# Editing a helical minibinder against an Acidimicrobiia anti-sigma factor antagonist

The target was an anti-sigma factor antagonist from Acidimicrobiia, possibly a single domain of the full protein: MSCRGSPEVLGNITAQRRGSWVVVTASGELDLATVPALRSASNQALQLGDDQPRIAVNLTSVELIDSTCLGLLIGLRRKVKQRDGQLVVLTNERIDQILDATDTSSLFERSDTLPPFNDD

The starting design was a 64-residue minibinder: MKLTAEEIAKKAEEIAEERKDEESPEEVIEALEELMDEYDVDEDYLIEVAYAAYILVVREKKNN

Modelled complex:
């Protein structure tokens, strides 16, 4: 009946509900070429989330992010805040350096691990 | 009173230049959000332009 365990990795950027969280996963380089995919995944995450959405943006496999994609993430942050939700960004060392260089590190709640999905 | 992307970027740059040395990033972003509310800017690409303009101003400052 359920053989739908196949990976949804063929998309460039995906949004999946995992427990009380929706996880947006990206990899590689986020630049102008990926803006439409990132925007679509962000909008899908807002639709998949609860009234007070909990969204985790997983950038741990991302090598570069430009100012346009960062602006999109700040926009997502605004939309989540307007619904009294929570946005967490999962980063690697390179992404942390970029956030520091653009003085945006304090805007995001950051983590190196996904939130627990099985809350009691 | 619709703003073009160029006008939004210019206003966002002005806010960032005026405030980046005295206010936290969160306070500057809040000022940008107030600007966008004032001009009824709710289209995604225009909002992204405002934030991108702020990011570029801050990046240029740190590179100097």

The site was mostly helical. The target's Ser67, Leu70, Gly71, Ile74 and Gly75 formed an uncharged surface, with Thr102, Leu107 and the loop residue Asp103 nearby. Arg39, Arg77, Arg78, Lys79 and Lys81 supplied positive charge. The binder met this site with its second and third helices.

Every structure and change in binding described here came from computation, not measurement. Each mutant was made from, and compared with, the best design up to that point, called the working design.

## Helix 2 near the target's Leu107

Taken on its own, E26Y appeared to disfavor binding strongly in the prediction. The binder's Glu26 had rested against the target's Leu107, close to Arg77 and Lys81. The mutant could not be placed reliably on the target, leaving no new contacts to inspect. Losing a negative charge beside two basic residues may have hurt, as may the bulk of the ring.

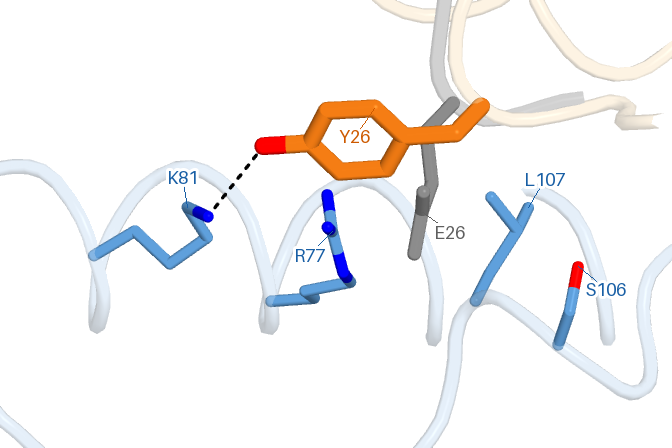
E26Y is shown with the target's Arg77, Lys81, Ser106 and Leu107, with the old side chain gray, the new one orange and target residues blue. In every panel, a dashed line is a polar contact in that particular model; a bond that most other predictions lack is treated as absent in the text.

## Along helix 3

Y51D rendered the binder much less potent, by prediction. Its Tyr51 had lain across the target's Gly71, Ile74 and Gly75, whereas the aspartate version found no convincing binding position. Glycines leave a flat stretch of helix exposed, which suits an aromatic ring. A short, charged side chain probably could neither cover that surface nor pay the cost of shedding its water.

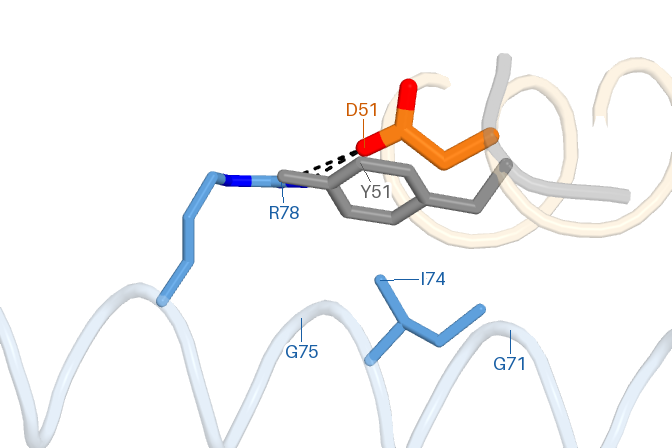
Y51D is shown with the target's Gly71, Ile74, Gly75 and Arg78.

For V58D, predicted binding moved sharply downward. The binder's Val58 had touched the target's Thr102 and Asp103, and the mutant's placement was too uncertain to interpret. A likely explanation was that the edit traded nonpolar contact for a carboxylate right beside the target's own, where the two would repel.

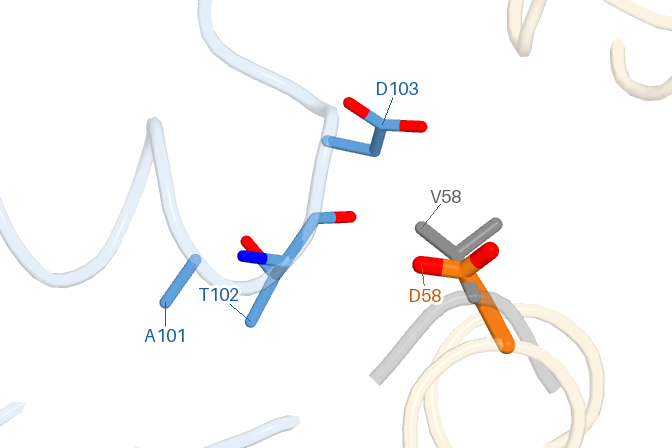
V58D is shown with the target's Ala101, Thr102 and Asp103.

I55N gave a far worse predicted binder. Its Ile55 had been nestled among the target's Ser67, Leu70, Ile74 and Thr102, but no dependable complex emerged with asparagine. The two side chains are similar in size, so polarity was the likelier problem: an amide makes a poor partner for leucine and isoleucine.

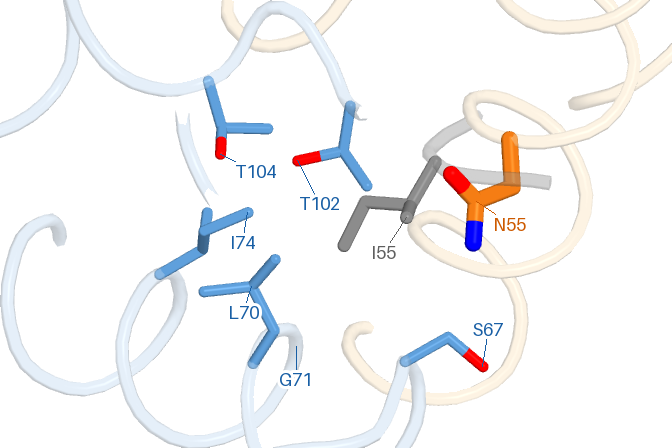
I55N is shown with the target's Ser67, Leu70, Gly71, Ile74, Thr102 and Thr104.

With V49I in place, the binder was predicted to outperform the working design. Neither residue at this helix 3 position kept steady contact with the target, so direct contacts did not explain the gain. The extra carbon may have improved packing within the binder. V49I was carried forward.

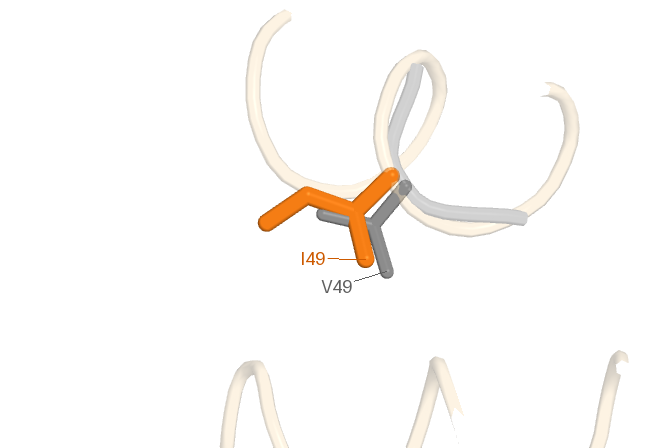
V49I is shown, with no target residue close enough to be drawn.

The mutant combining Y54W and K62E was predicted to fall far short of the working design. The binder's Tyr54 had grazed the target's Asp103, while tryptophan made no lasting contact. Its Lys62 had formed a salt bridge with Asp103 and a hydrogen bond to the target's Asp100 backbone; glutamate kept only the contact with Ala101.

Farther away, the binder's Ile29 lost the target's Ile74, and its Asp37 lost a salt bridge to Arg78. Reversing a charge beside an acidic patch was a plausible cause, but this mutant could not separate that from the effect of the larger ring.

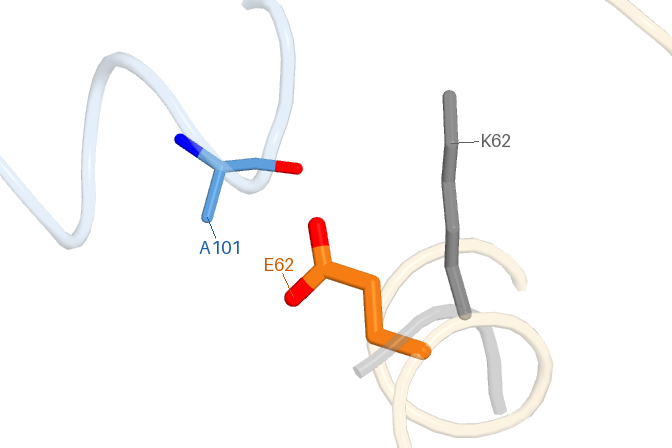
K62E is shown with the target's Ala101, with the old binder laid onto the new pose.

## Helix 2 beside the target's Arg77 and Ile74

E26I appeared to weaken predicted binding. In the working design, the binder's Glu26 now formed salt bridges with the target's Arg77 and Lys81. Isoleucine could form neither and only brushed Arg77 and Leu107. Together with E26Y, this suggested that the position benefited more from an acid than from added hydrophobic surface.

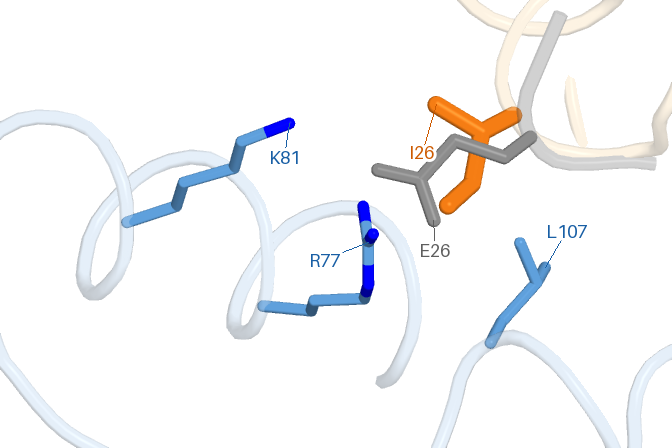
E26I is shown with the target's Arg77, Lys81 and Leu107.

I29V made the binder less potent in the model. Valine still reached the target's Ile74 and Leu107, just as isoleucine had, so no lost partner accounted for the drop. With one carbon fewer, it presumably filled the space between them less snugly.

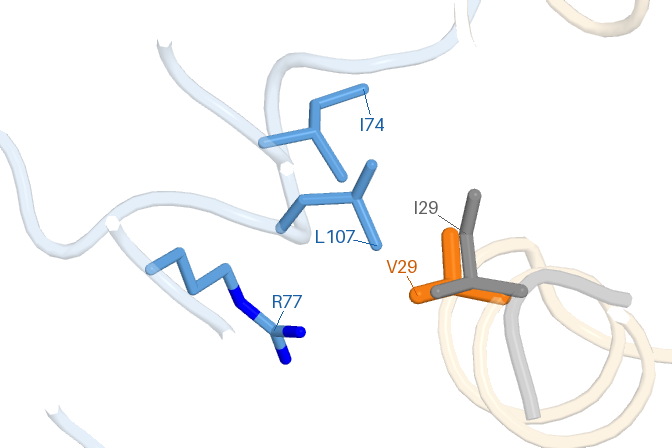
I29V is shown with the target's Ile74, Arg77 and Leu107.

## Helix 3 from the target's Ser67 to Ala101

With I55T, the predicted direction was downward. Threonine hydrogen-bonded to the target's Ser67 and still touched Leu70, but gave up isoleucine's contacts with Ile74 and Thr102. The binder's Tyr54 gained a hydrogen bond to the target's Asp103 backbone, while its Ile29 slipped off Ile74.

The new hydrogen bonds apparently did not repay the lost packing. Threonine retains a methyl group and isoleucine's branching near the backbone, perhaps explaining why it cost less than asparagine had.

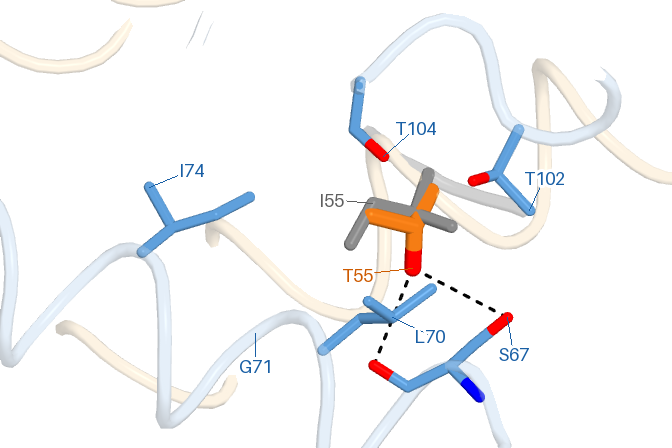
I55T is shown with the target's Ser67, Leu70, Gly71, Ile74, Thr102 and Thr104.

N63F brought essentially no change in predicted binding. The binder's Asn63, near the end of the chain, had no steady partner, whereas phenylalanine reached the target's Ala101. Touching an alanine at the rim probably buried too little surface to matter, and the edit was not kept.

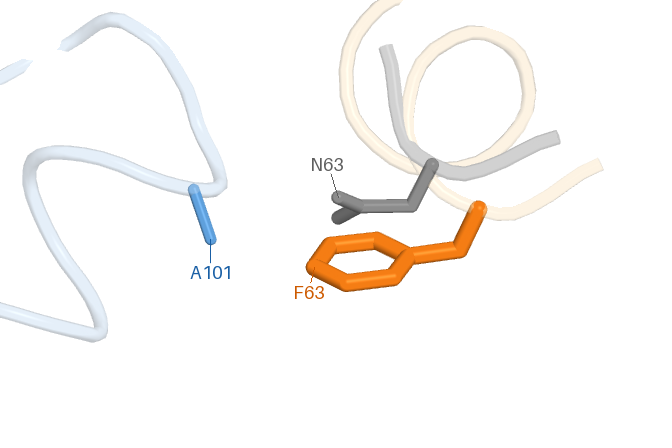
N63F is shown with the target's Ala101.

## The target's basic flank

With E33P in place, the binder roughly matched the working design in predicted binding. Its Glu33 had leaned on the target's Arg78; proline had no steady contact, and the binder shifted. The binder's Ala5 met the target's Val35, its Glu43 formed a salt bridge with Arg78, and its Asp44 packed against Lys79.

Meanwhile, the binder's Pro25, Glu26 and Ile29 lost their respective contacts with the target's Leu107, Arg77 and Ile74. Proline tends to distort helices, and here the gains and losses seemed to cancel. The working design kept Glu33.

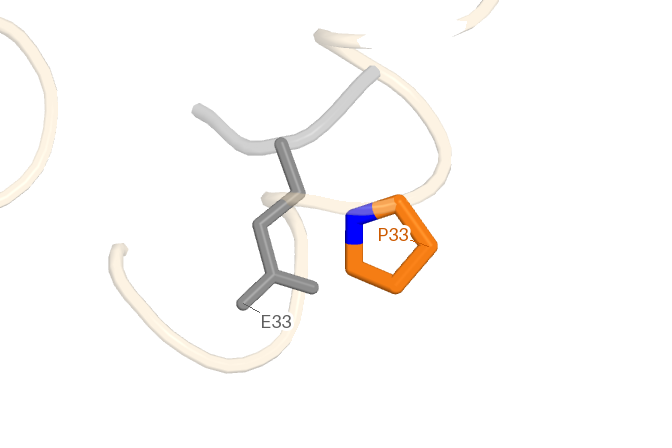
E33P is shown with the old binder laid onto the new pose and no target residue close enough to be drawn.

The binder with E48D was predicted to underperform the working design by a wide margin. Its Glu48 had formed a salt bridge with the target's Arg39 while lying against Leu72, and the mutant yielded no trustworthy complex. Since aspartate has the same charge but one methylene fewer, reach probably mattered for making both contacts.

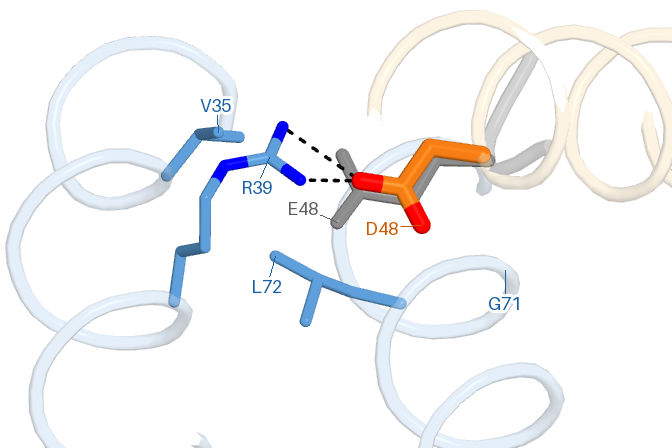
E48D is shown with the target's Val35, Arg39, Gly71 and Leu72.

## The edges of helix 3

Taken alone, Y54F was predicted to disfavor binding heavily. The binder's Tyr54 had only skimmed the target's Asp103, yet removing its hydroxyl left the binding position unresolved. So light a contact did not explain the loss, though the hydroxyl may have helped organize this edge. The result was also a reason not to blame the earlier double mutant on K62E alone.

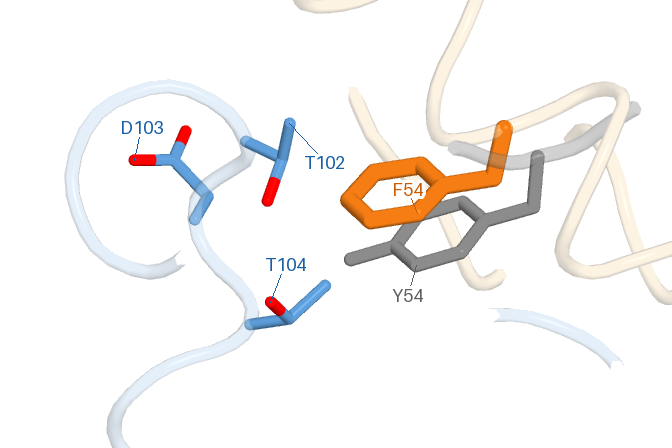
Y54F is shown with the target's Thr102, Asp103 and Thr104.

I47Q rendered the binder more potent in the prediction. Both isoleucine and glutamine made only glancing contact with the target's Arg78, so the contacts offered no clear reason. A flexible, polar side chain may simply have suited this charged margin better. I47Q joined V49I in the working design.

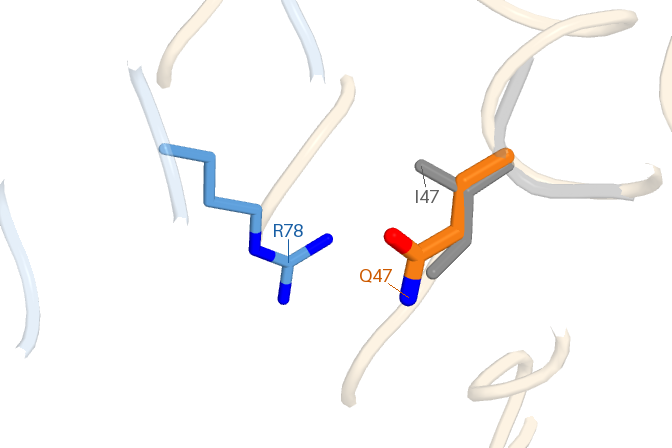
I47Q is shown with the target's Arg78.

For S24T and L56D together, predicted binding moved upward. Binder position 24, in the loop before helix 2, had no steady target contact as serine or threonine. The binder's Leu56 had packed against the target's Ser67, and aspartate made a hydrogen bond to it instead. A carboxylate is a natural partner for a serine hydroxyl, but neither edit was tested alone, so the gain belonged to the pair. Both were kept.

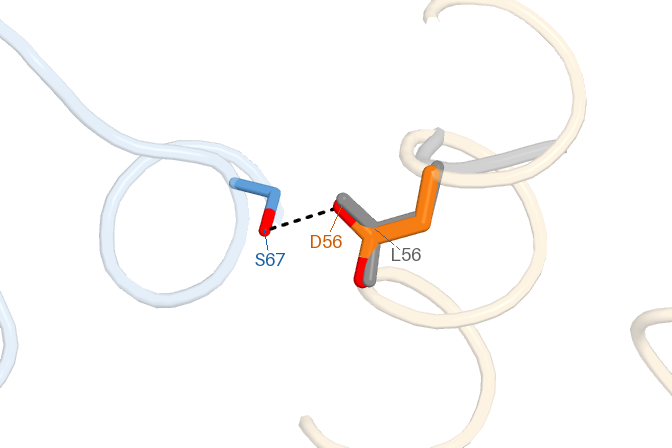
L56D is shown with the target's Ser67.

## Helix 2 away from the contact face

E34R produced a better predicted binder. Neither glutamate nor arginine at this position held a steady target contact. Elsewhere, the target's Asp103 changed partners, gaining a salt bridge with the binder's Arg19 and losing both its salt bridge with Lys62 and its contact with Val58. The effect looked indirect, possibly arising from a changed charge balance within the acidic binder. E34R was retained.

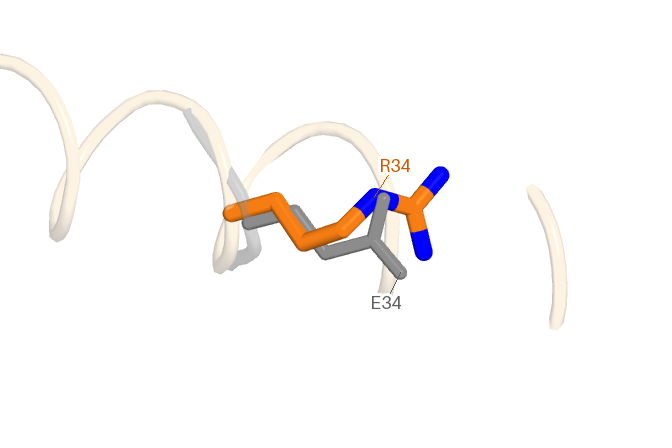
E34R is shown, with no target residue close enough to be drawn.

## What this target wants from a binder

The best design carried S24T, E34R, I47Q, V49I and L56D, and was predicted to bind far better than the start, with a confidently modelled interface.

Its sequence was: MKLTAEEIAKKAEEIAEERKDEETPEEVIEALERLMDEYDVDEDYLQEIAYAAYIDVVREKKNN

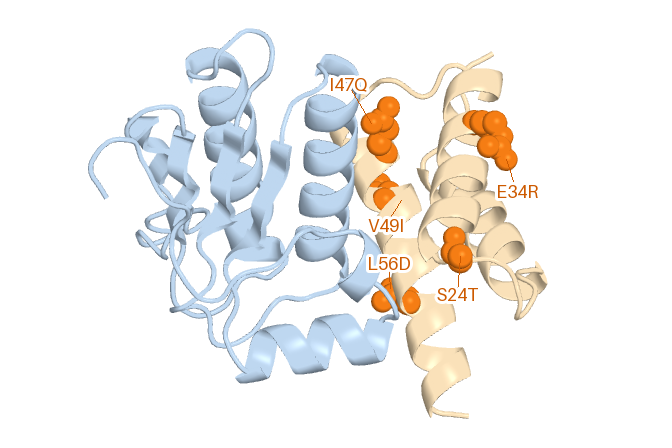
The whole final complex is shown with the target pale blue, the binder pale orange and the side chains that differ from the start as orange spheres.

The predictions favored a well-filled nonpolar center: the binder's Tyr51 over the target's Gly71 and Gly75, Ile55 against Leu70 and Ile74, Ile29 between Ile74 and Leu107, and Val58 on Thr102.

Around it, they favored complementary polar groups. The binder's Glu48 reached the target's Arg39, while Asp37 and Asp44, never edited, paired with Arg78 and Lys79. The binder's Glu26 beat both replacements, although it finally contacted the target's Ser106 and Leu107 rather than the basic residues. Its Asp56 hydrogen-bonded to the target's Ser67, Arg19 paired with Asp103, and Lys62 held the Asp100 backbone.

The predictions argued against making the center smaller or more polar, shortening the binder's Glu48, replacing its Tyr54, or putting an acid beside the target's Asp103. They favored Ile49, Gln47 and Arg34 in the binder despite little or no target contact, so positions outside the direct interface deserved attention too.